# Side-chain swaps in a minibinder against an IS200-like transposase

The target was a transposase IS200-like domain-containing protein from Bacillales.

Target sequence: MARRVRLWYEGAKYHVTSRGIRKSSLFFEDEDFKKYLSYIEETKDRYPFQLHSYCLMTNHTHLQLETHETPLSTIMKHLNTKYAKYFNQKYDFSGHVFDKRYGAEHLNSREYEIDVSKYIHLNPVEAGMVTAPEEYPWSSYRTYLYGESEKNPHVNPNPILAFFPDPQPQYYQQYIQSLVTDKFFWEDGKIIKLEGEWFPCGLE

Starting binder: MENKEDKLILLKFALEIMEEYIKSGRKTPYVIPIFKKDGSHYLIFANPPNAIVLKFADGSSETYTYEELKEKIKELEK

Here is the predicted structure of the unmutated complex.
């Protein structure tokens, strides 16, 4: 099977999930979250990529990213190896920190990109950790919402925000709050309703 | 820029969305993407209580009240 060759190209976009071994915690303290974010920046310096959104949960991570010249496997190996060494040294652990290899879903349509960003930003609410997504400090949502006032060098929200009218943050926030979003296609002057086929809902 | 016929189709669909939104009595927005084969999209955004925003494939947008939307449709049908 040659699927991996057809799926990888410069500009390919992914939803990447990394999970603690046996669902164990990856982060115990605020410093641990900050360290993971710092390793994201170190990894970008060595293997440039764009991070469109993220959420760091206690026992797993969600990254929405766009690759450039470096394949996803090289990026994630560097990032998670760096974090695993830090974590084991800090807590006197040995062995694997992450469960096997990261999960990855190729985002091959604009509707998947928008939906995945919402899924990632709502994850802390769905997990019952907060009541509103802006209350969670370890996701990219505050950057989407506040822009210049909540500067975050880790994430570039522009590829996702560009789907929305100006003022884009306000319309993105309303999108997050929307109850149900039907999707349609334009075909030969007709608007055709699409039902349920493409929702990429996260790997877990 | 959309041609007149395509714009009229979009505006009439937006009117249907707005009417359903008003009838429903809900307070959260409807967000309706319309995807095209070339990878671009239209976006219809029905905001509480009385506005629709239509985003076109070129990135431009237009905002209508319910009454403005009806008037625009009649204008284009002439």

All structures and binding outcomes here were computed, and none was checked by experiment.

## I9V/L43T

I9V/L43T ranked far worse than the starting design, which remained the current lead. Binder I9, on the helix, had rested against target W186, G189 and I191, and L43, on the second strand, against target F164 and F163. The variant could not be placed reliably, perhaps because shorter side chains underfilled these hydrophobic patches.

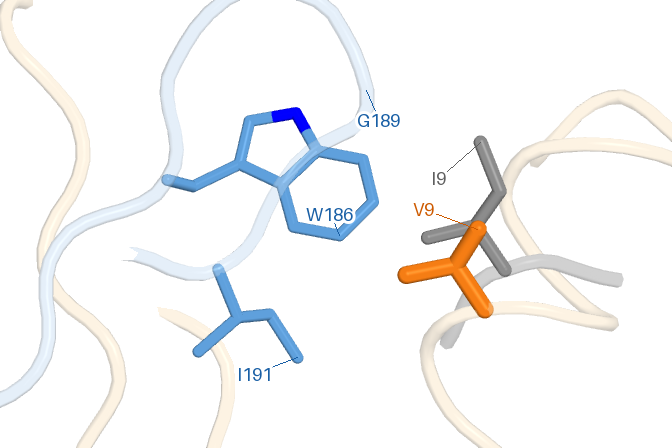
I9V beside target W186, G189 and I191, with the old side chain gray, the new one orange and target residues blue. In every panel, a dashed line is a polar contact in that particular model; the description keeps to bonds found in a majority of the models.

## P33I/K36R

P33I/K36R was predicted to improve binding and became the current lead. On the binder's first strand, I33 kept the backbone hydrogen bond to target F184, added one to D182 and reached F163. Unlike proline, isoleucine has a backbone NH, which plausibly extended the strand pairing. R36 lay against target W186 just as the lysine had, and the swaps' effects were not separated.

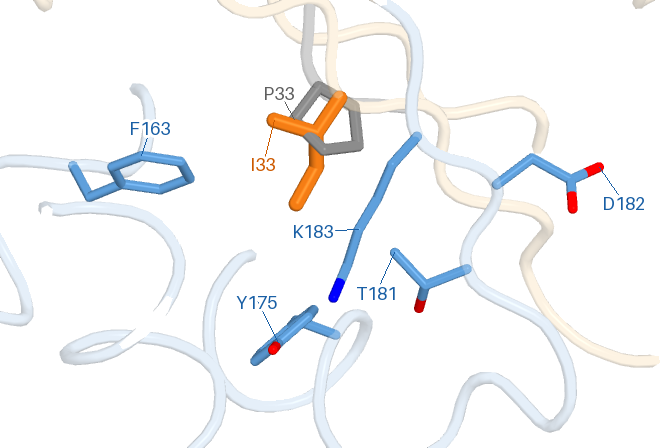
P33I with target F163, T181, D182 and K183.

## E16M/R36Q

Predicted binding was reduced with E16M/R36Q, and the pair was dropped. Binder helix position 16 made no lasting target contact with either side chain. Q36 only grazed target F185 and W186, so losing arginine's packing against the indole may have mattered, even though binder K37 gained contact with F185.

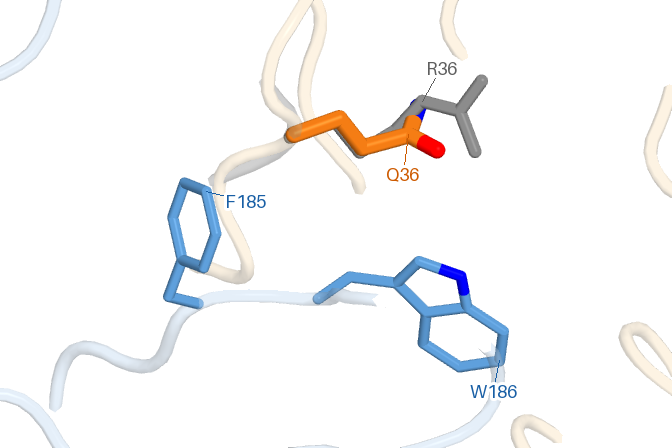
R36Q next to target F185 and W186.

## L10Y/F13Q/F35L

L10Y/F13Q/F35L ranked far below the current lead. From the binder's helix, L10 had touched target W186 and F13 had covered target F184 and I191, while F35, on the pairing strand, had met target E111, K183 and L194. No dependable complex emerged. Polar glutamine on a hydrophobic patch was one possible cause.

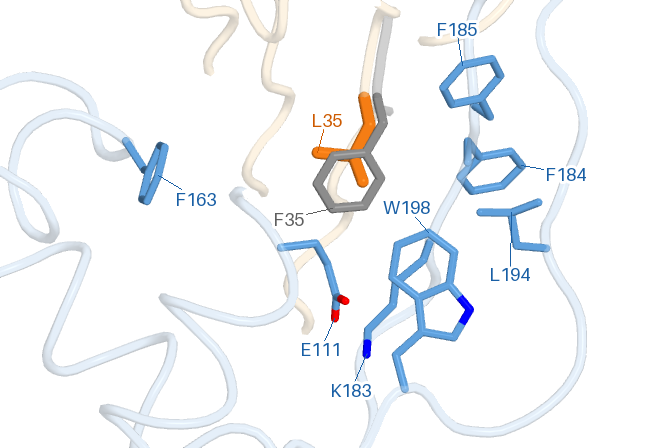
F35L among target E111, K183, F185 and L194.

## F35M/H41L

F35M/H41L ranked higher, and both swaps were carried forward. Binder M35 preserved the backbone bonds to target F184 and W186 while trading contact with K183 for F185. On the second strand, L41 gave up histidine's hydrogen bond to the target F163 backbone but stayed against that residue and reached R110 and E111. Flexible nonpolar side chains may have fitted better along the aliphatic stems of those charged residues.

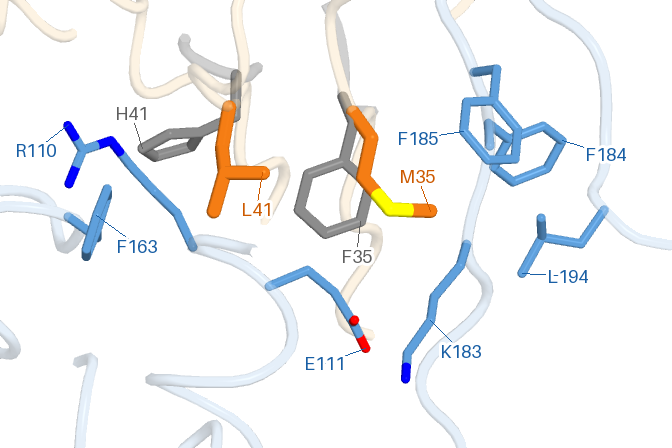
F35M/H41L with target R110, E111, F163 and F185.

## G39W/L41Y/K55V

G39W/L41Y/K55V was predicted to impair binding severely and was set aside. Binder W39 reached target S109, and Y41 exchanged target E111 for I114. On the third strand, K55 had hydrogen-bonded to the backbone of target A162 and F164, whereas valine retained only contact with P165. Losing lysine's reach and amino group could explain the drop, as could the added aromatic bulk.

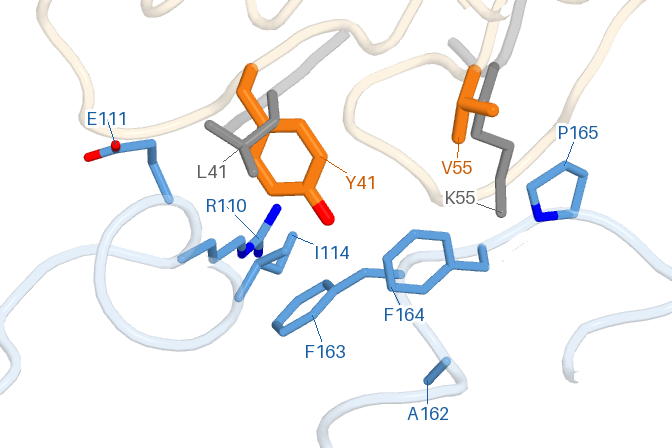
L41Y/K55V near target R110, I114, A162, F164 and P165.

## D6N/F45Y

The D6N/F45Y variant ranked worse and was not kept. Binder N6 stayed against target W186, and Y45, on the second strand, kept its packing while adding a hydrogen bond to the target Y171 backbone. Elsewhere, binder I9 lost target I191 and binder L41 lost target F163, which may have outweighed the new bond.

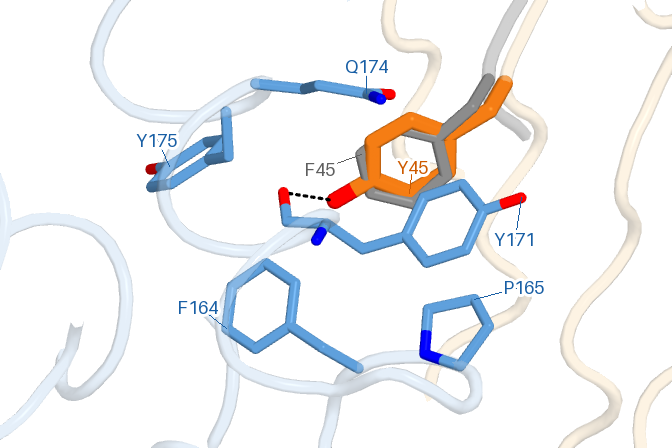
F45Y beside target F164, P165 and Y171.

## S24E/V53T

With S24E/V53T, predicted binding improved, and this variant took over as the current lead. Binder helix position 24 had no stable partner before or after. On the third strand, T53 matched valine's packing against target P165 and Y171 and also hydrogen-bonded to Y171, suggesting a benefit from adding a hydroxyl without adding bulk. Binder N47 also gained a hydrogen bond to target Q174.

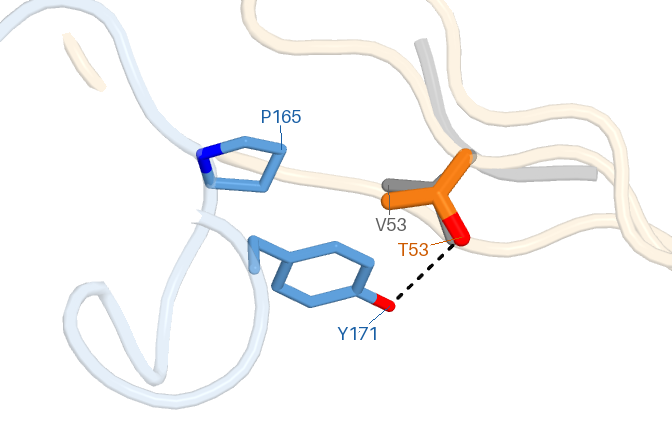
V53T with target P165 and Y171.

## I9L/K37V

I9L/K37V left predicted binding essentially unchanged, so the current lead stood. Binder L9 touched target W186, G189 and I191, as isoleucine had. In the loop after the pairing strand, V37 kept target F185 and added contact with E187 and a backbone bond to W186, without evident net benefit.

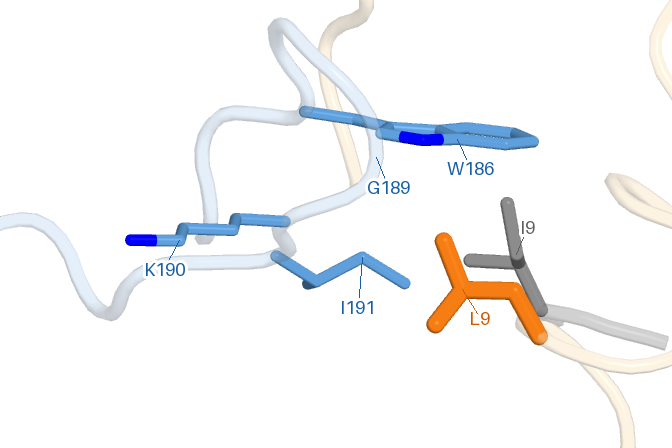
I9L against target W186, G189 and I191.

## F13Y/I34V/G59A

F13Y/I34V/G59A ranked much lower and was discarded. Binder Y13 still covered target F184 and I191, but V34, a carbon shorter than isoleucine, kept target W186 and lost I191. A59 gave up a marginal contact with target D166. Thinner packing or a hydroxyl in hydrophobic surroundings may have been costly, though the contact changes were modest for so large a fall.

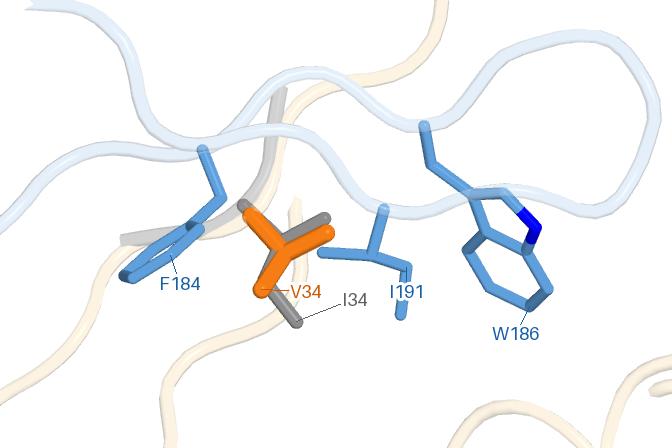
I34V with target F184, W186 and I191.

## T28Y/I32A/I33V

T28Y/I32A/I33V ranked better and was adopted as the current lead. Binder loop position 28 still made no persistent target contact. On the pairing strand, A32 continued to touch target F184, and V33 kept target E111 and T181 along with the backbone bonds to D182 and F184. Smaller side chains may have let the strand settle more comfortably, but the contacts did not explain the gain.

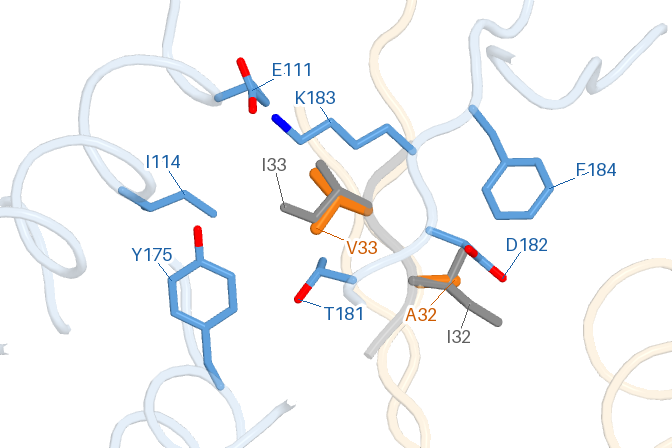
I32A/I33V alongside target E111, T181, D182 and F184.

## D6H/I34H/K37A

Predicted binding was sharply reduced for D6H/I34H/K37A, which went no further. Binder D6 had touched target W186, I34 had sat against target F184 and W186, and K37 had formed a salt bridge with target E187. The variant had no trustworthy bound arrangement. Alanine cannot make that bridge, and polar histidine probably suited the aromatic patch less well than isoleucine.

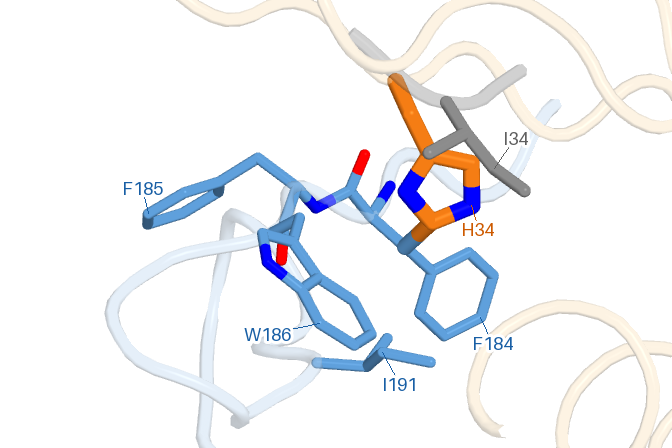
I34H near target F184, W186 and I191.

## V33I/L41Y

V33I/L41Y ranked far worse, leaving the current lead in place. Binder I33 reproduced valine's contacts, but Y41 held only target R110, losing E111 and F163, and binder L43 lost target I114. Since earlier leads had carried I33, the tyrosine was the likelier cause.

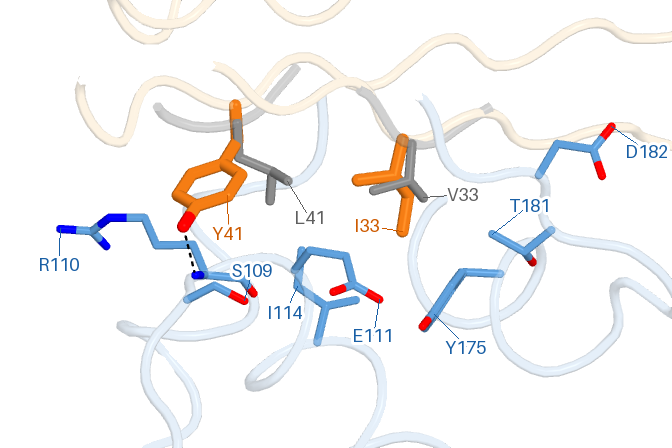
V33I/L41Y with target R110, E111, I114 and T181.

## L10A/L41F

L10A/L41F was predicted to impair binding greatly and was not retained. Binder A10 still touched target W186, and F41 kept leucine's partners while adding target I114. However, binder V33, I34 and M35 lost contact with target E111, F184 and W198, respectively. The ring may have nudged the pairing strand, or alanine may have covered W186 too thinly.

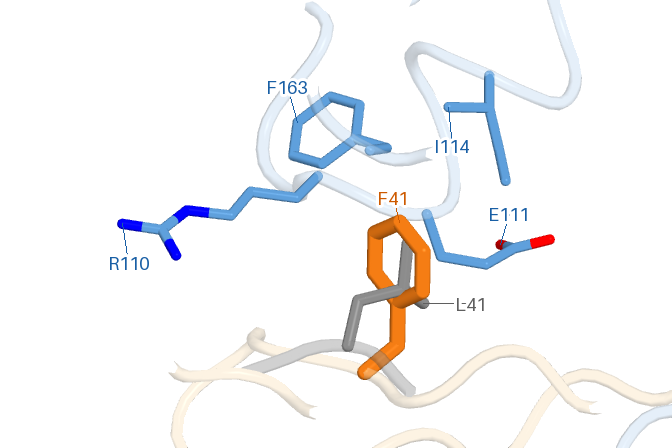
L41F among target R110, E111, I114 and F163.

## I9D/V33M

I9D/V33M ranked far lower than the current lead and was rejected. Binder I9 had lain against target W186, G189 and I191, and V33 against target E111 and T181. With no reliable placement, the cause remained uncertain: aspartate would bring charge to a nonpolar patch, and methionine might crowd the paired strands.

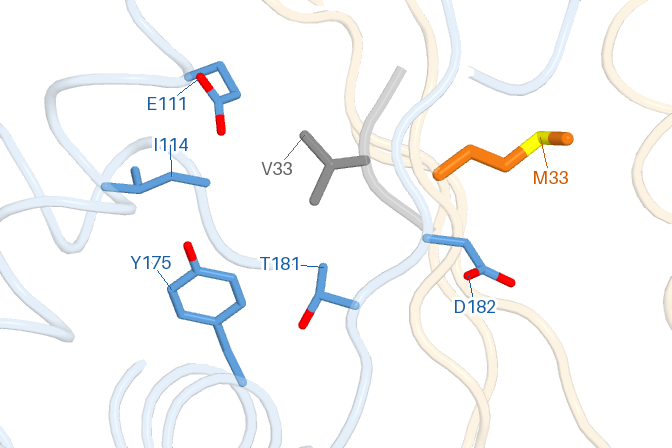
V33M laid onto the earlier design's pose, with target E111, T181 and D182.

## The resulting design and what the target wants

The best design overall was the T28Y/I32A/I33V variant, which also carried S24E, F35M, K36R, H41L and V53T. It ranked far better than the start, and its interface was predicted with confidence.

Final binder: MENKEDKLILLKFALEIMEEYIKEGRKYPYVAVIMRKDGSLYLIFANPPNAITLKFADGSSETYTYEELKEKIKELEK

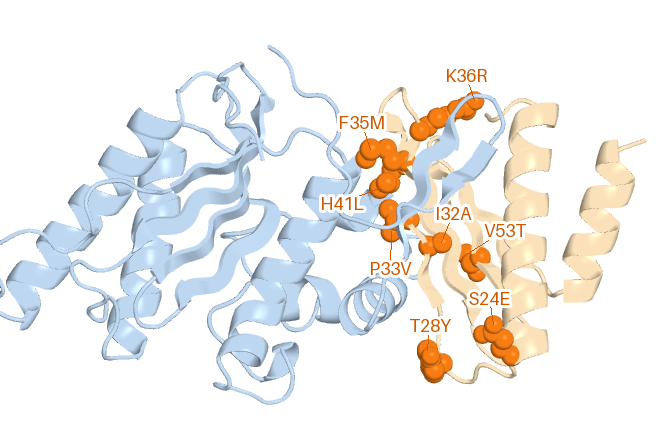
The final complex, with the target pale blue, the binder pale orange and side chains that differ from the start as orange spheres.

The predictions favored backbone pairing of binder residues 31 to 37 with target D182, F184 and W186, with compact A32 and V33, flexible M35, and basic R36 and K37. Hydrophobic side chains at binder 9, 10, 13 and 34 covered target F184, W186 and I191. Binder L41, L43 and F45 covered a second patch spanning target R110, I114, F163, F164 and Y171, supported by hydrogen bonds from a small hydroxyl at binder 53 and a long lysine at 55.

The predictions disfavored variants with smaller or more polar residues at binder 9, 13, 34 or 43, alanine or tyrosine at 10, phenylalanine or tyrosine at 41, or valine at 55. Because swaps always came in groups, each of these preferences remained an inference.